Client: The target is a bacterial peptidyl-prolyl cis-trans isomerase.

Target sequence: MSRQKLPSGLKIKDTQVGTGAVAERGKLVTIHYRCWQNKGESCGNSHETGQPYSFILGRRQAIAGLEYGVEGMKIGGIRQIVVSPHLAYGKNKVAGLPANAALRFEIELLNIQSPDPHQIPTTK

Starting minibinder: EEEEEREFFEEKLEEFIEAVERMEREGESKAAIQRIQDLSMALGAPLTLKQVKAMSKDELRAFFREVYEQQQ

Folding the sequences together gives this model.
């Protein structure tokens, strides 16, 4: 099944609504992100180096919950996302985390581009 | 399609392991940590640096492959 619909396990709160173009499947999106696991431990923060993260939306180039959460954001928007376990780690055990752990993100959408059909995304 | 997604995954998994090995040799600079965390994001399962360091390379491969298979 495609992940085109917003699943019940995703909570979204816009802390800033953008004014620019809207993120759609098939587009190359560029974001800043902060990531926290269930107990608040950081799993990434692109602001640390100032280097954004880019991926093609809908191509499994990021965790599914993040893809659904970014879809529909406008450039300049800031969105908080809580990803329920089935869209995150599922039943996989990770050190220091109980089974079925959730993920939290804070996302800022910086840019949207049409990808070159033959171009490899910059997040190699 | 699914084959292109699988090739992307396998390529990023190789890059992730190489990045971890490089960090072990050269140190935990901000750039090294960000690359590892961006790669874990691309592999479908963001990890903390502590979690990466707690697993062997074989354990990391098995973990990301299990995550990939569950996200069919």
């Amino acid at each position: 099944m495609s992940r085109q619909k917003l699943p019940s396990g995703l909570k979204i709160k816009d802390t800033q609504v953008g004014t620019g173009a809207v993120a759609e499947r098939g587009k190359l999106v560029t974001i800043h992100y902060r990531c926290w696991q269930n107990k608040g431990e950081s799993c990434g923060n692109s602001h640390e180096t100032g280097q954004p993260y880019s991926f093609i939306l809908g191509r499994r180039q990021a965790i599914a919950g993040l893809e659904y959460g970014v879809e529909g954001m406008k450039i300049g928007g800031i969105r908080q996302i809580v990803v329920s376990p089935h869209l995150a780690y599922g039943k996989n055990k990770v050190a220091g985390l109980p089974a079925n752990a959730a993920l939290r993100f804070e996302i800022e959408l910086l840019n949207i581009q049409s990808p070159d059909p033959h171009q490899i995304p910059t997040t190699k | 399609e699914e084959e292109e997604e699988r090739e992307f995954f396998e390529e990023k998994l190789e890059e992730f392991i190489e990045a971890v090995e490089r960090m072990e040799r050269e140190g935990e600079s901000k750039a090294a940590i960000q690359r590892i965390q961006d790669l874990s994001m691309a592999l479908g399962a963001p990890l903390t640096l502590k979690q990466v360091k707690a697993m062997s390379k074989d354990e990391l491969r098995a973990f990301f492959r299990e995550v990939y298979e569950q996200q069919q």

Consultant: The structures and binding changes discussed here are computed predictions, not experimental observations.

Client: What happens when binder Pro46, in the loop after helix 2, goes to Ala?

Consultant: The design ranks better and becomes the best design so far. Proline packs against the target's Cys35, Cys43, Ile63 and Leu103 and makes backbone hydrogen bonds to its Gln37 and Tyr89. Alanine keeps only Cys43, Leu103 and the Tyr89 bond, while binder Thr48 gains target Ser42. The contacts don't readily explain the gain, though the loop may settle more easily without proline's rigid ring.

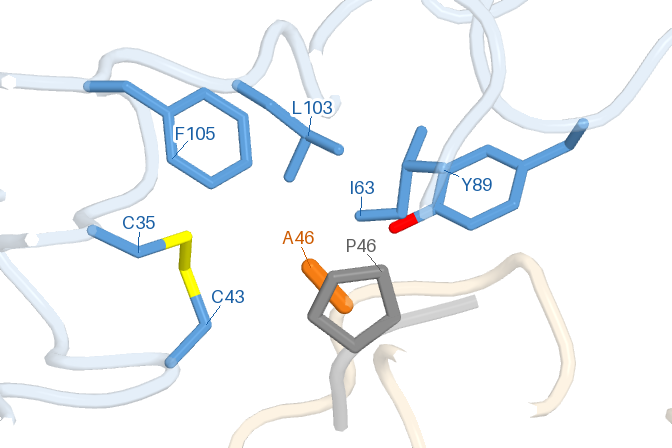
Pro46 to Ala near target Cys43, Tyr89 and Leu103, with the old side chain gray, the new one orange and target residues blue. Here and below, any dashes link polar atoms that lie close in one sampled model; the discussion ignores those that don't recur across predictions.

Client: With Ala46 kept, what about Phe8 to Leu in helix 1?

Consultant: That ranks far worse. Phenylalanine rests against target Gln61, whereas leucine finds no steady partner. Binder Glu5 also loses target Arg59, and binder Tyr68 its backbone bond to target Arg60. The broad ring probably steadies this whole edge of the interface.

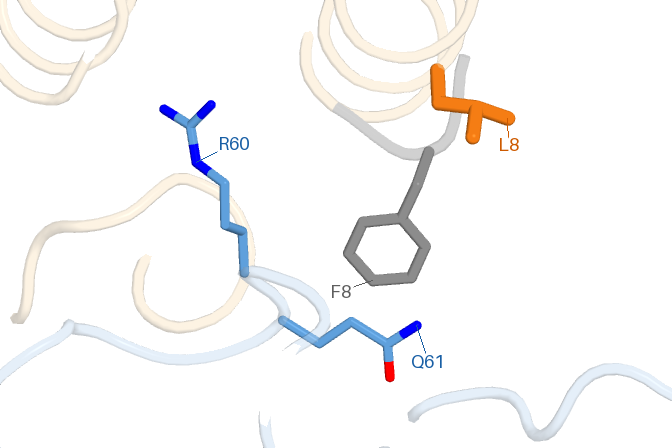
Phe8 to Leu beside target Arg60 and Gln61.

Client: And binder Gln37 to Phe, in helix 2?

Consultant: The ranking is about the same, so the mutation is not kept. Glutamine hydrogen-bonds to the backbone of target Ser42 and lies against Cys43 and Gly44. Phenylalanine gives up that bond but adds target Tyr33 and Cys35, perhaps an even trade of polar contact for nonpolar packing.

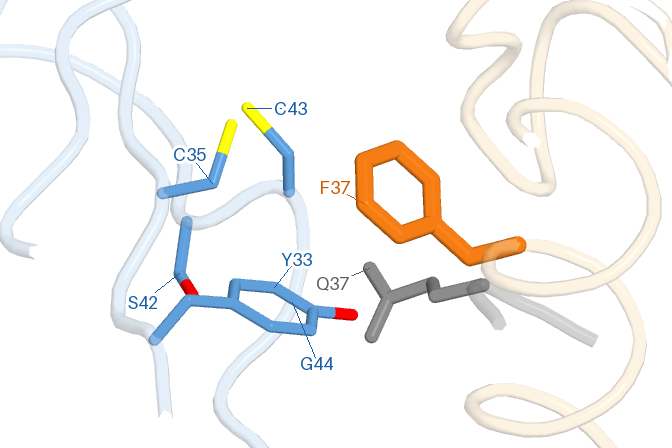
Gln37 to Phe among target Tyr33, Cys35, Ser42, Cys43 and Gly44.

Client: How about Phe8 to Arg, Gln37 to Arg and Thr48 to Ser together?

Consultant: They are predicted to impair binding greatly. Arg8 loses target Gln61, and Arg37 keeps target Cys43 and Gly44 without the Ser42 bond. Ser48, lacking threonine's methyl group, only grazes the target's Gln37 and Glu41 to Cys43. Losing Phe8 was costly before, but the blame may be shared here.

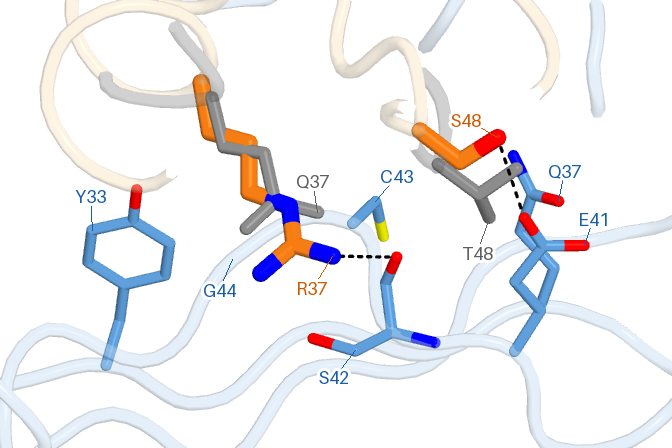
Gln37 to Arg and Thr48 to Ser near target Gln37, Glu41, Ser42 and Cys43.

Client: What about Glu11 to Arg, Ile33 to Thr and Gln37 to Phe?

Consultant: This design ranks better, and all three carry forward. Phe37 lies against target Cys43 and Gly44, and binder Val67 gains target Tyr89. Positions 11 and 33 have no steady target contact before or after. Since Phe37 alone made little difference, one or both presumably help indirectly, perhaps in concert with it.

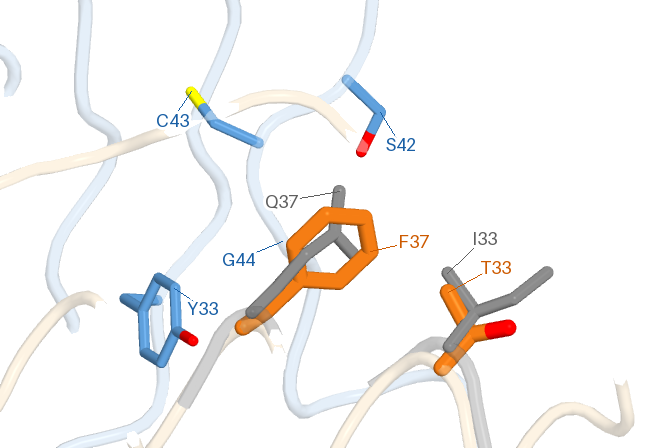
Gln37 to Phe and Ile33 to Thr with target Tyr33, Ser42, Cys43 and Gly44.

Client: Building on that, Leu47 to Arg in the binder's loop?

Consultant: It is predicted to impair binding. Leucine brushes the target's Gln37, Cys43 and Tyr89; arginine brushes Tyr89, Leu97 and Asn100 without a firm hold. Binder Lys30 also loses its salt bridge to target Glu48, so the long, charged side chain may shift how the binder sits.

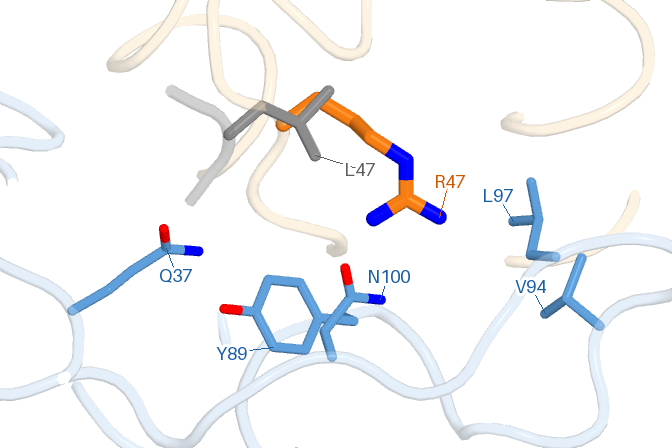
Leu47 to Arg near target Gln37, Tyr89, Leu97 and Asn100.

Client: And Phe37 to Asp, Ala45 to Phe and Val67 to Tyr?

Consultant: The design ranks far worse, with no reliably modelled complex. Previously, Phe37 covered target Cys43 and Gly44, while Ala45 and Val67 met target Tyr89. A charge on the first patch or bulky rings at the second could be responsible.

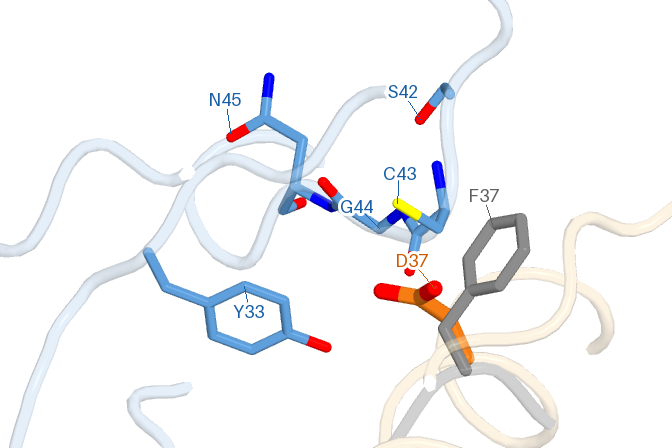
Phe37 to Asp overlaid on the earlier design's pose, near target Cys43 and Gly44.

Client: What do Glu1 to Asp, Glu7 to Arg, Ser40 to Ala and Met41 to Ile do?

Consultant: Together they are predicted to improve binding, giving a new best design so far. Only position 41, in helix 2, touches the target steadily. Isoleucine keeps methionine's packing on target Tyr33, Tyr53, Ala62 and Ile63 and its backbone bond to Ile63, but no longer reaches Leu66 or Phe105. A stiffer hydrophobic side chain may suit this pocket, or Ala40 may stabilize the helix; no single mutation can take the credit.

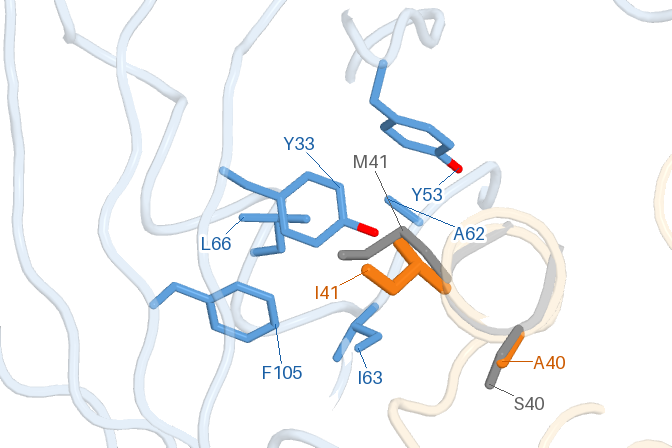
Met41 to Ile and Ser40 to Ala with target Tyr33, Tyr53, Ile63, Leu66 and Phe105.

Client: With those four in place, how do Asp38 to Ser, Ala45 to Gly and Glu66 to Ile fare?

Consultant: They rank far worse. Asp38 hydrogen-bonds to target Tyr33 and leans on Tyr53, while serine hardly reaches Tyr33. Gly45 gives up alanine's packing on target Tyr89, and Ile66 adds just a glancing touch on target Val94. Binder Gln34 loses its bond to target Tyr33 too, suggesting that the hold on these tyrosines matters.

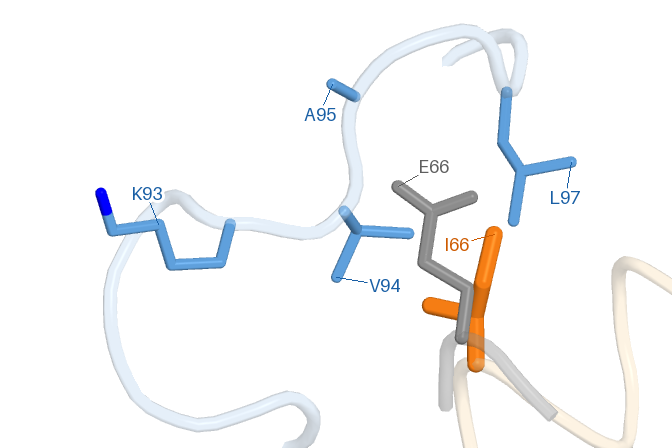
Glu66 to Ile near target Lys93, Val94, Ala95 and Leu97.

Client: What about Phe37 to Tyr?

Consultant: Predicted binding is essentially unchanged, and Phe37 stays. Both rings rest on target Cys43 and Gly44, and the added hydroxyl finds no steady partner.

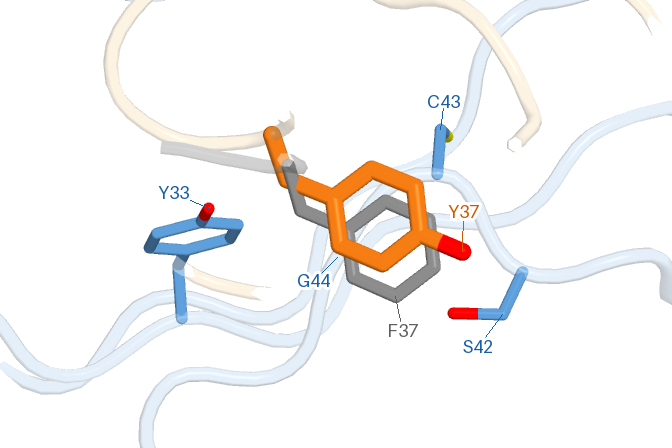
Phe37 to Tyr beside target Tyr33, Cys43 and Gly44.

Client: And Gln34 to Thr, Ala42 to Trp and Gly44 to Trp?

Consultant: Binding is predicted to suffer badly, and the binder's placement becomes uncertain. Gln34 had hydrogen-bonded to target Tyr33 and the Asn45 backbone, and Ala42's backbone to target Tyr53. Gly44 sat just by target Ala62, Ile63 and Ala88. Threonine may be too short, and the tryptophans probably crowd a close fit.

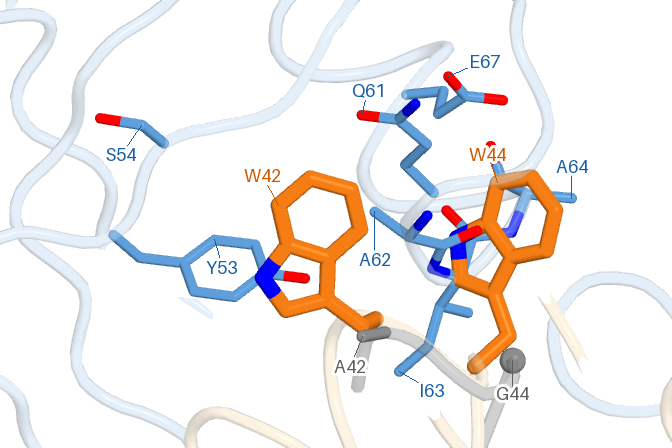
Gly44 to Trp and Ala42 to Trp overlaid on the earlier pose, near target Tyr53, Ala62 and Ile63.

Client: Suppose Phe37 goes to His, Ala46 to Pro and Phe63 to Trp.

Consultant: That ranks far worse, without a dependable bound arrangement. The mutations alter the packing on target Cys43 and Gly44, undo the favorable Ala46, and enlarge the helix 4 ring that lay against target Tyr89 and Val94. The starting design accommodated Pro46, so proline alone seems an unlikely explanation.

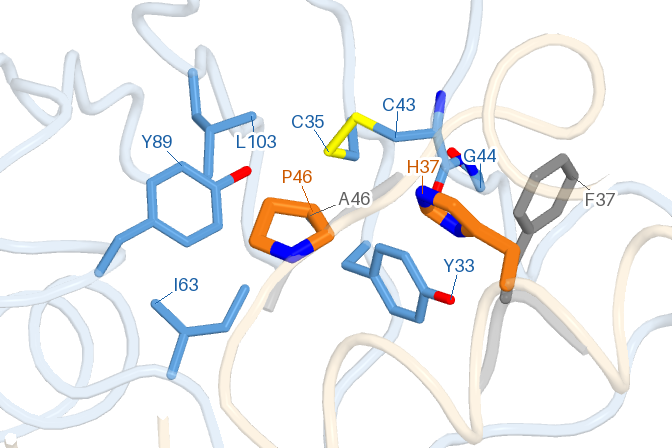
Ala46 to Pro and Phe37 to His overlaid on the earlier pose, near target Cys43, Tyr89 and Leu103.

Client: How about Glu5 to Arg, Ile41 to Ala, Ala46 to Pro and Gln51 to Ile?

Consultant: These are predicted to impair binding severely, and no trustworthy complex emerges. Arg5 would bring positive charge to target Arg59 and Arg60, Ala41 would underfill the hydrophobic pocket, and Ile51 cannot make glutamine's side-chain bond to target Gln37. Any of these could contribute, along with the restored proline.

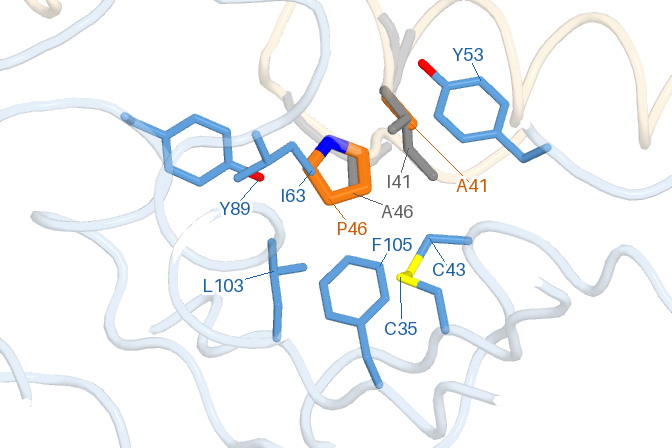
Ala46 to Pro and Ile41 to Ala overlaid on the earlier pose, near target Tyr53, Ile63 and Leu103.

Client: And Leu49 to Asn, in helix 3?

Consultant: The ranking holds about level, so Leu49 remains. Either side chain only skims target Ser42, which probably explains the tolerance.

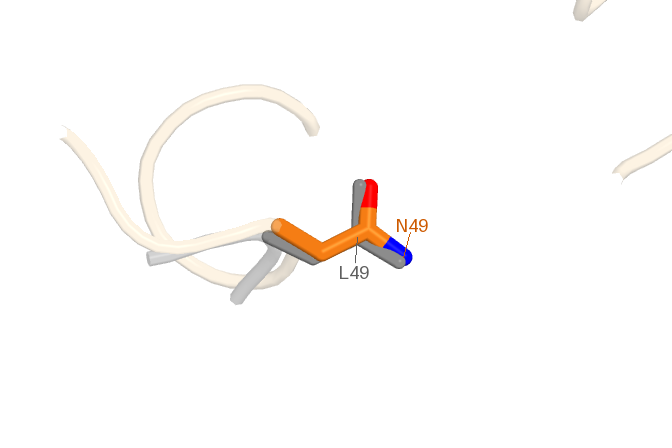
Leu49 to Asn, with no target residue close enough to be drawn.

Client: What about Asp38 to Gly, Ile41 to Gln and Glu66 to Pro?

Consultant: The design ranks far worse and cannot be placed with confidence. Gly38 has no side chain to bond with target Tyr33, and Gln41 would put a polar group in the hydrophobic pocket. Glu66 had no steady target contact, but proline could disrupt helix 4.

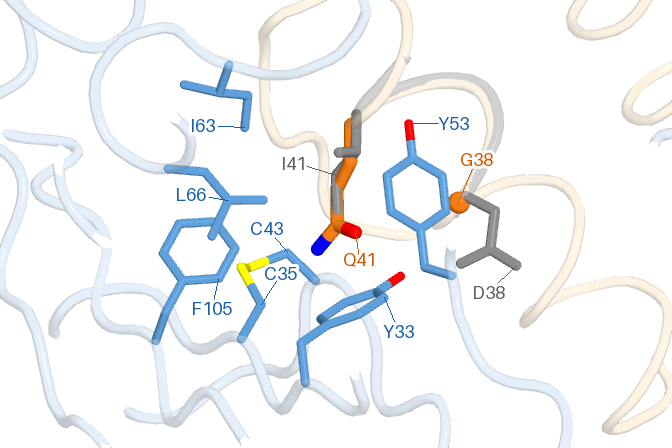
Ile41 to Gln and Asp38 to Gly overlaid on the earlier pose, near target Tyr33, Tyr53 and Ile63.

Client: And Lys30 to Gln, Ala42 to Pro, Glu66 to Leu and Gln71 to Asn?

Consultant: Predicted binding is much impaired. Gln30 still touches target Glu48 but loses the salt bridge. Pro42 meets target Tyr53 and Gln61, without alanine's backbone bond to Tyr53. Leu66 grazes target Asn92 and Val94, and Asn71 swaps a bond to the target's Ala88 backbone for one to Arg60. The lost polar links plausibly outweigh the new packing.

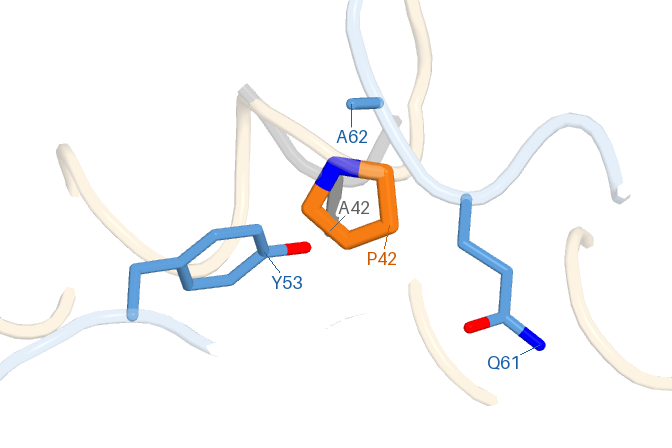
Ala42 to Pro beside target Tyr53, Gln61 and Ala62.

Client: How do Glu5 to Asp, Lys12 to Glu, Tyr68 to Thr and Gln71 to Leu do?

Consultant: They rank worse. Asp5 forms a salt bridge with target Arg59, and Glu12 brushes target Thr123. However, Thr68 loses tyrosine's packing and backbone bond with target Arg60, and Leu71 drops the bond to target Ala88. The new charge pair apparently cannot compensate.

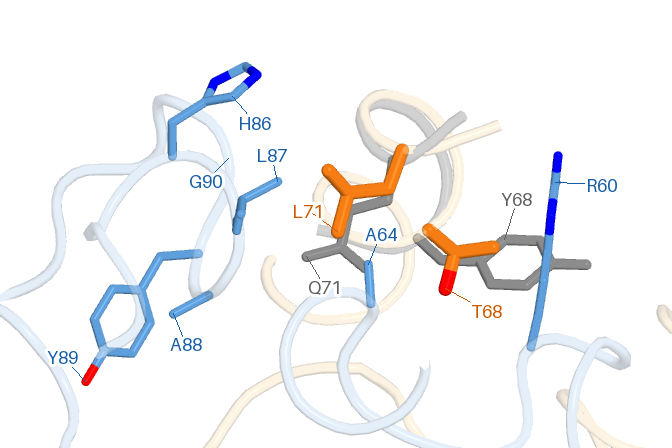
Gln71 to Leu and Tyr68 to Thr near target Arg60, His86, Leu87 and Ala88.

Client: What about Glu15 to Gly, Leu47 to Met and Gln71 to Arg?

Consultant: The combination is predicted to impair binding. Arg71 trades target Ala88 for bonds to Arg60 and the Ala62 backbone, while binder Tyr68 loses its own bond to Arg60. Met47 touches the target only lightly, as leucine did. Position 15 makes no steady contact either way, but glycine may weaken helix 1.

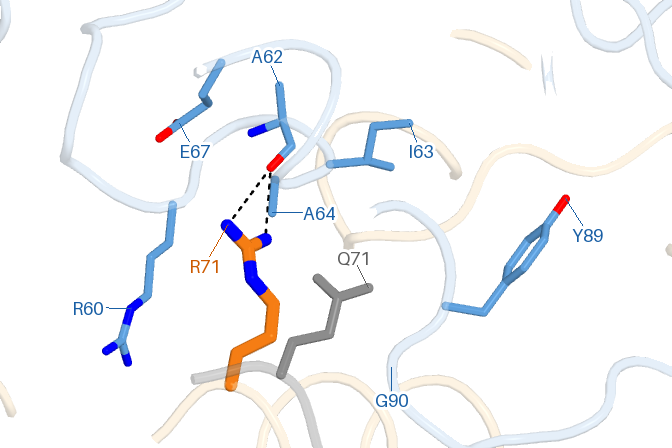
Gln71 to Arg near target Arg60, Ala62 and Ala64.

Client: And Glu66 to Arg alone?

Consultant: It ranks about the same and is not adopted. Arginine gains a hydrogen bond to target Asn92 where glutamate had no steady partner, but a bond at the rim may be worth little when water competes for it.

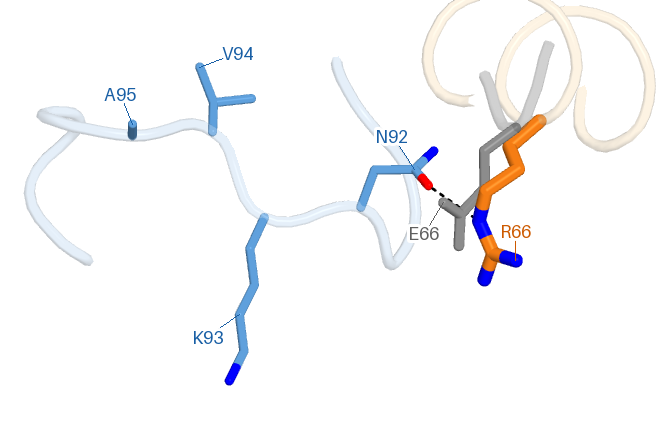
Glu66 to Arg near target Asn92, Lys93 and Val94.

Client: Which design is best overall, and what does this target want?

Consultant: The best carries Asp1, Arg7, Arg11, Thr33, Phe37, Ala40, Ile41 and Ala46. It ranks far better than the start, with a confidently predicted interface.

Final sequence: DEEEERRFFERKLEEFIEAVERMEREGESKAATQRIFDLAIALGAALTLKQVKAMSKDELRAFFREVYEQQQ

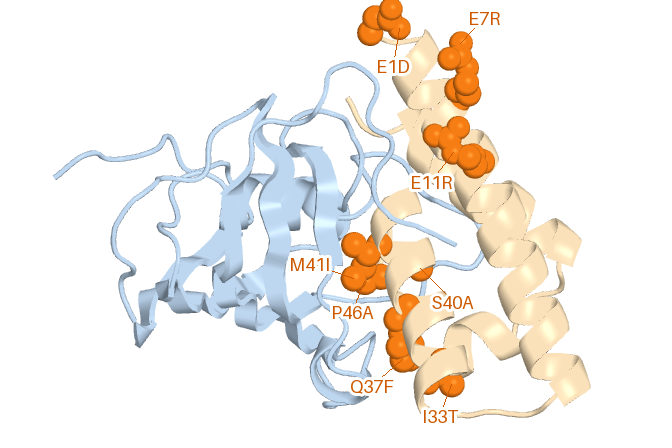
The final complex, with the target pale blue, the binder pale orange and side chains that differ from the start as orange spheres.

Consultant: The predictions favor a hydrophobic side chain such as Ile41 against target Tyr33, Tyr53 and Ile63, small residues at binder positions 42 and 44 to 46, and Phe8 against target Gln61. Binder position 37 accepts Gln, Phe or Tyr, and positions 49 and 66 show some freedom.

They also favor keeping the binder's polar links: Lys30 to target Glu48, Gln34 and Asp38 to target Tyr33, Gln51 to target Gln37, and Gln71 to target Ala88. Glu5 and Tyr68 beside target Arg60, and Phe63 on target Tyr89 and Val94, complete the interface. Most of this evidence comes from combined mutations and is less certain.

The predictions discourage replacing Phe8, putting arginine at 47, shrinking or polarizing position 41, crowding the loop after helix 2, and placing glycine or proline within helices.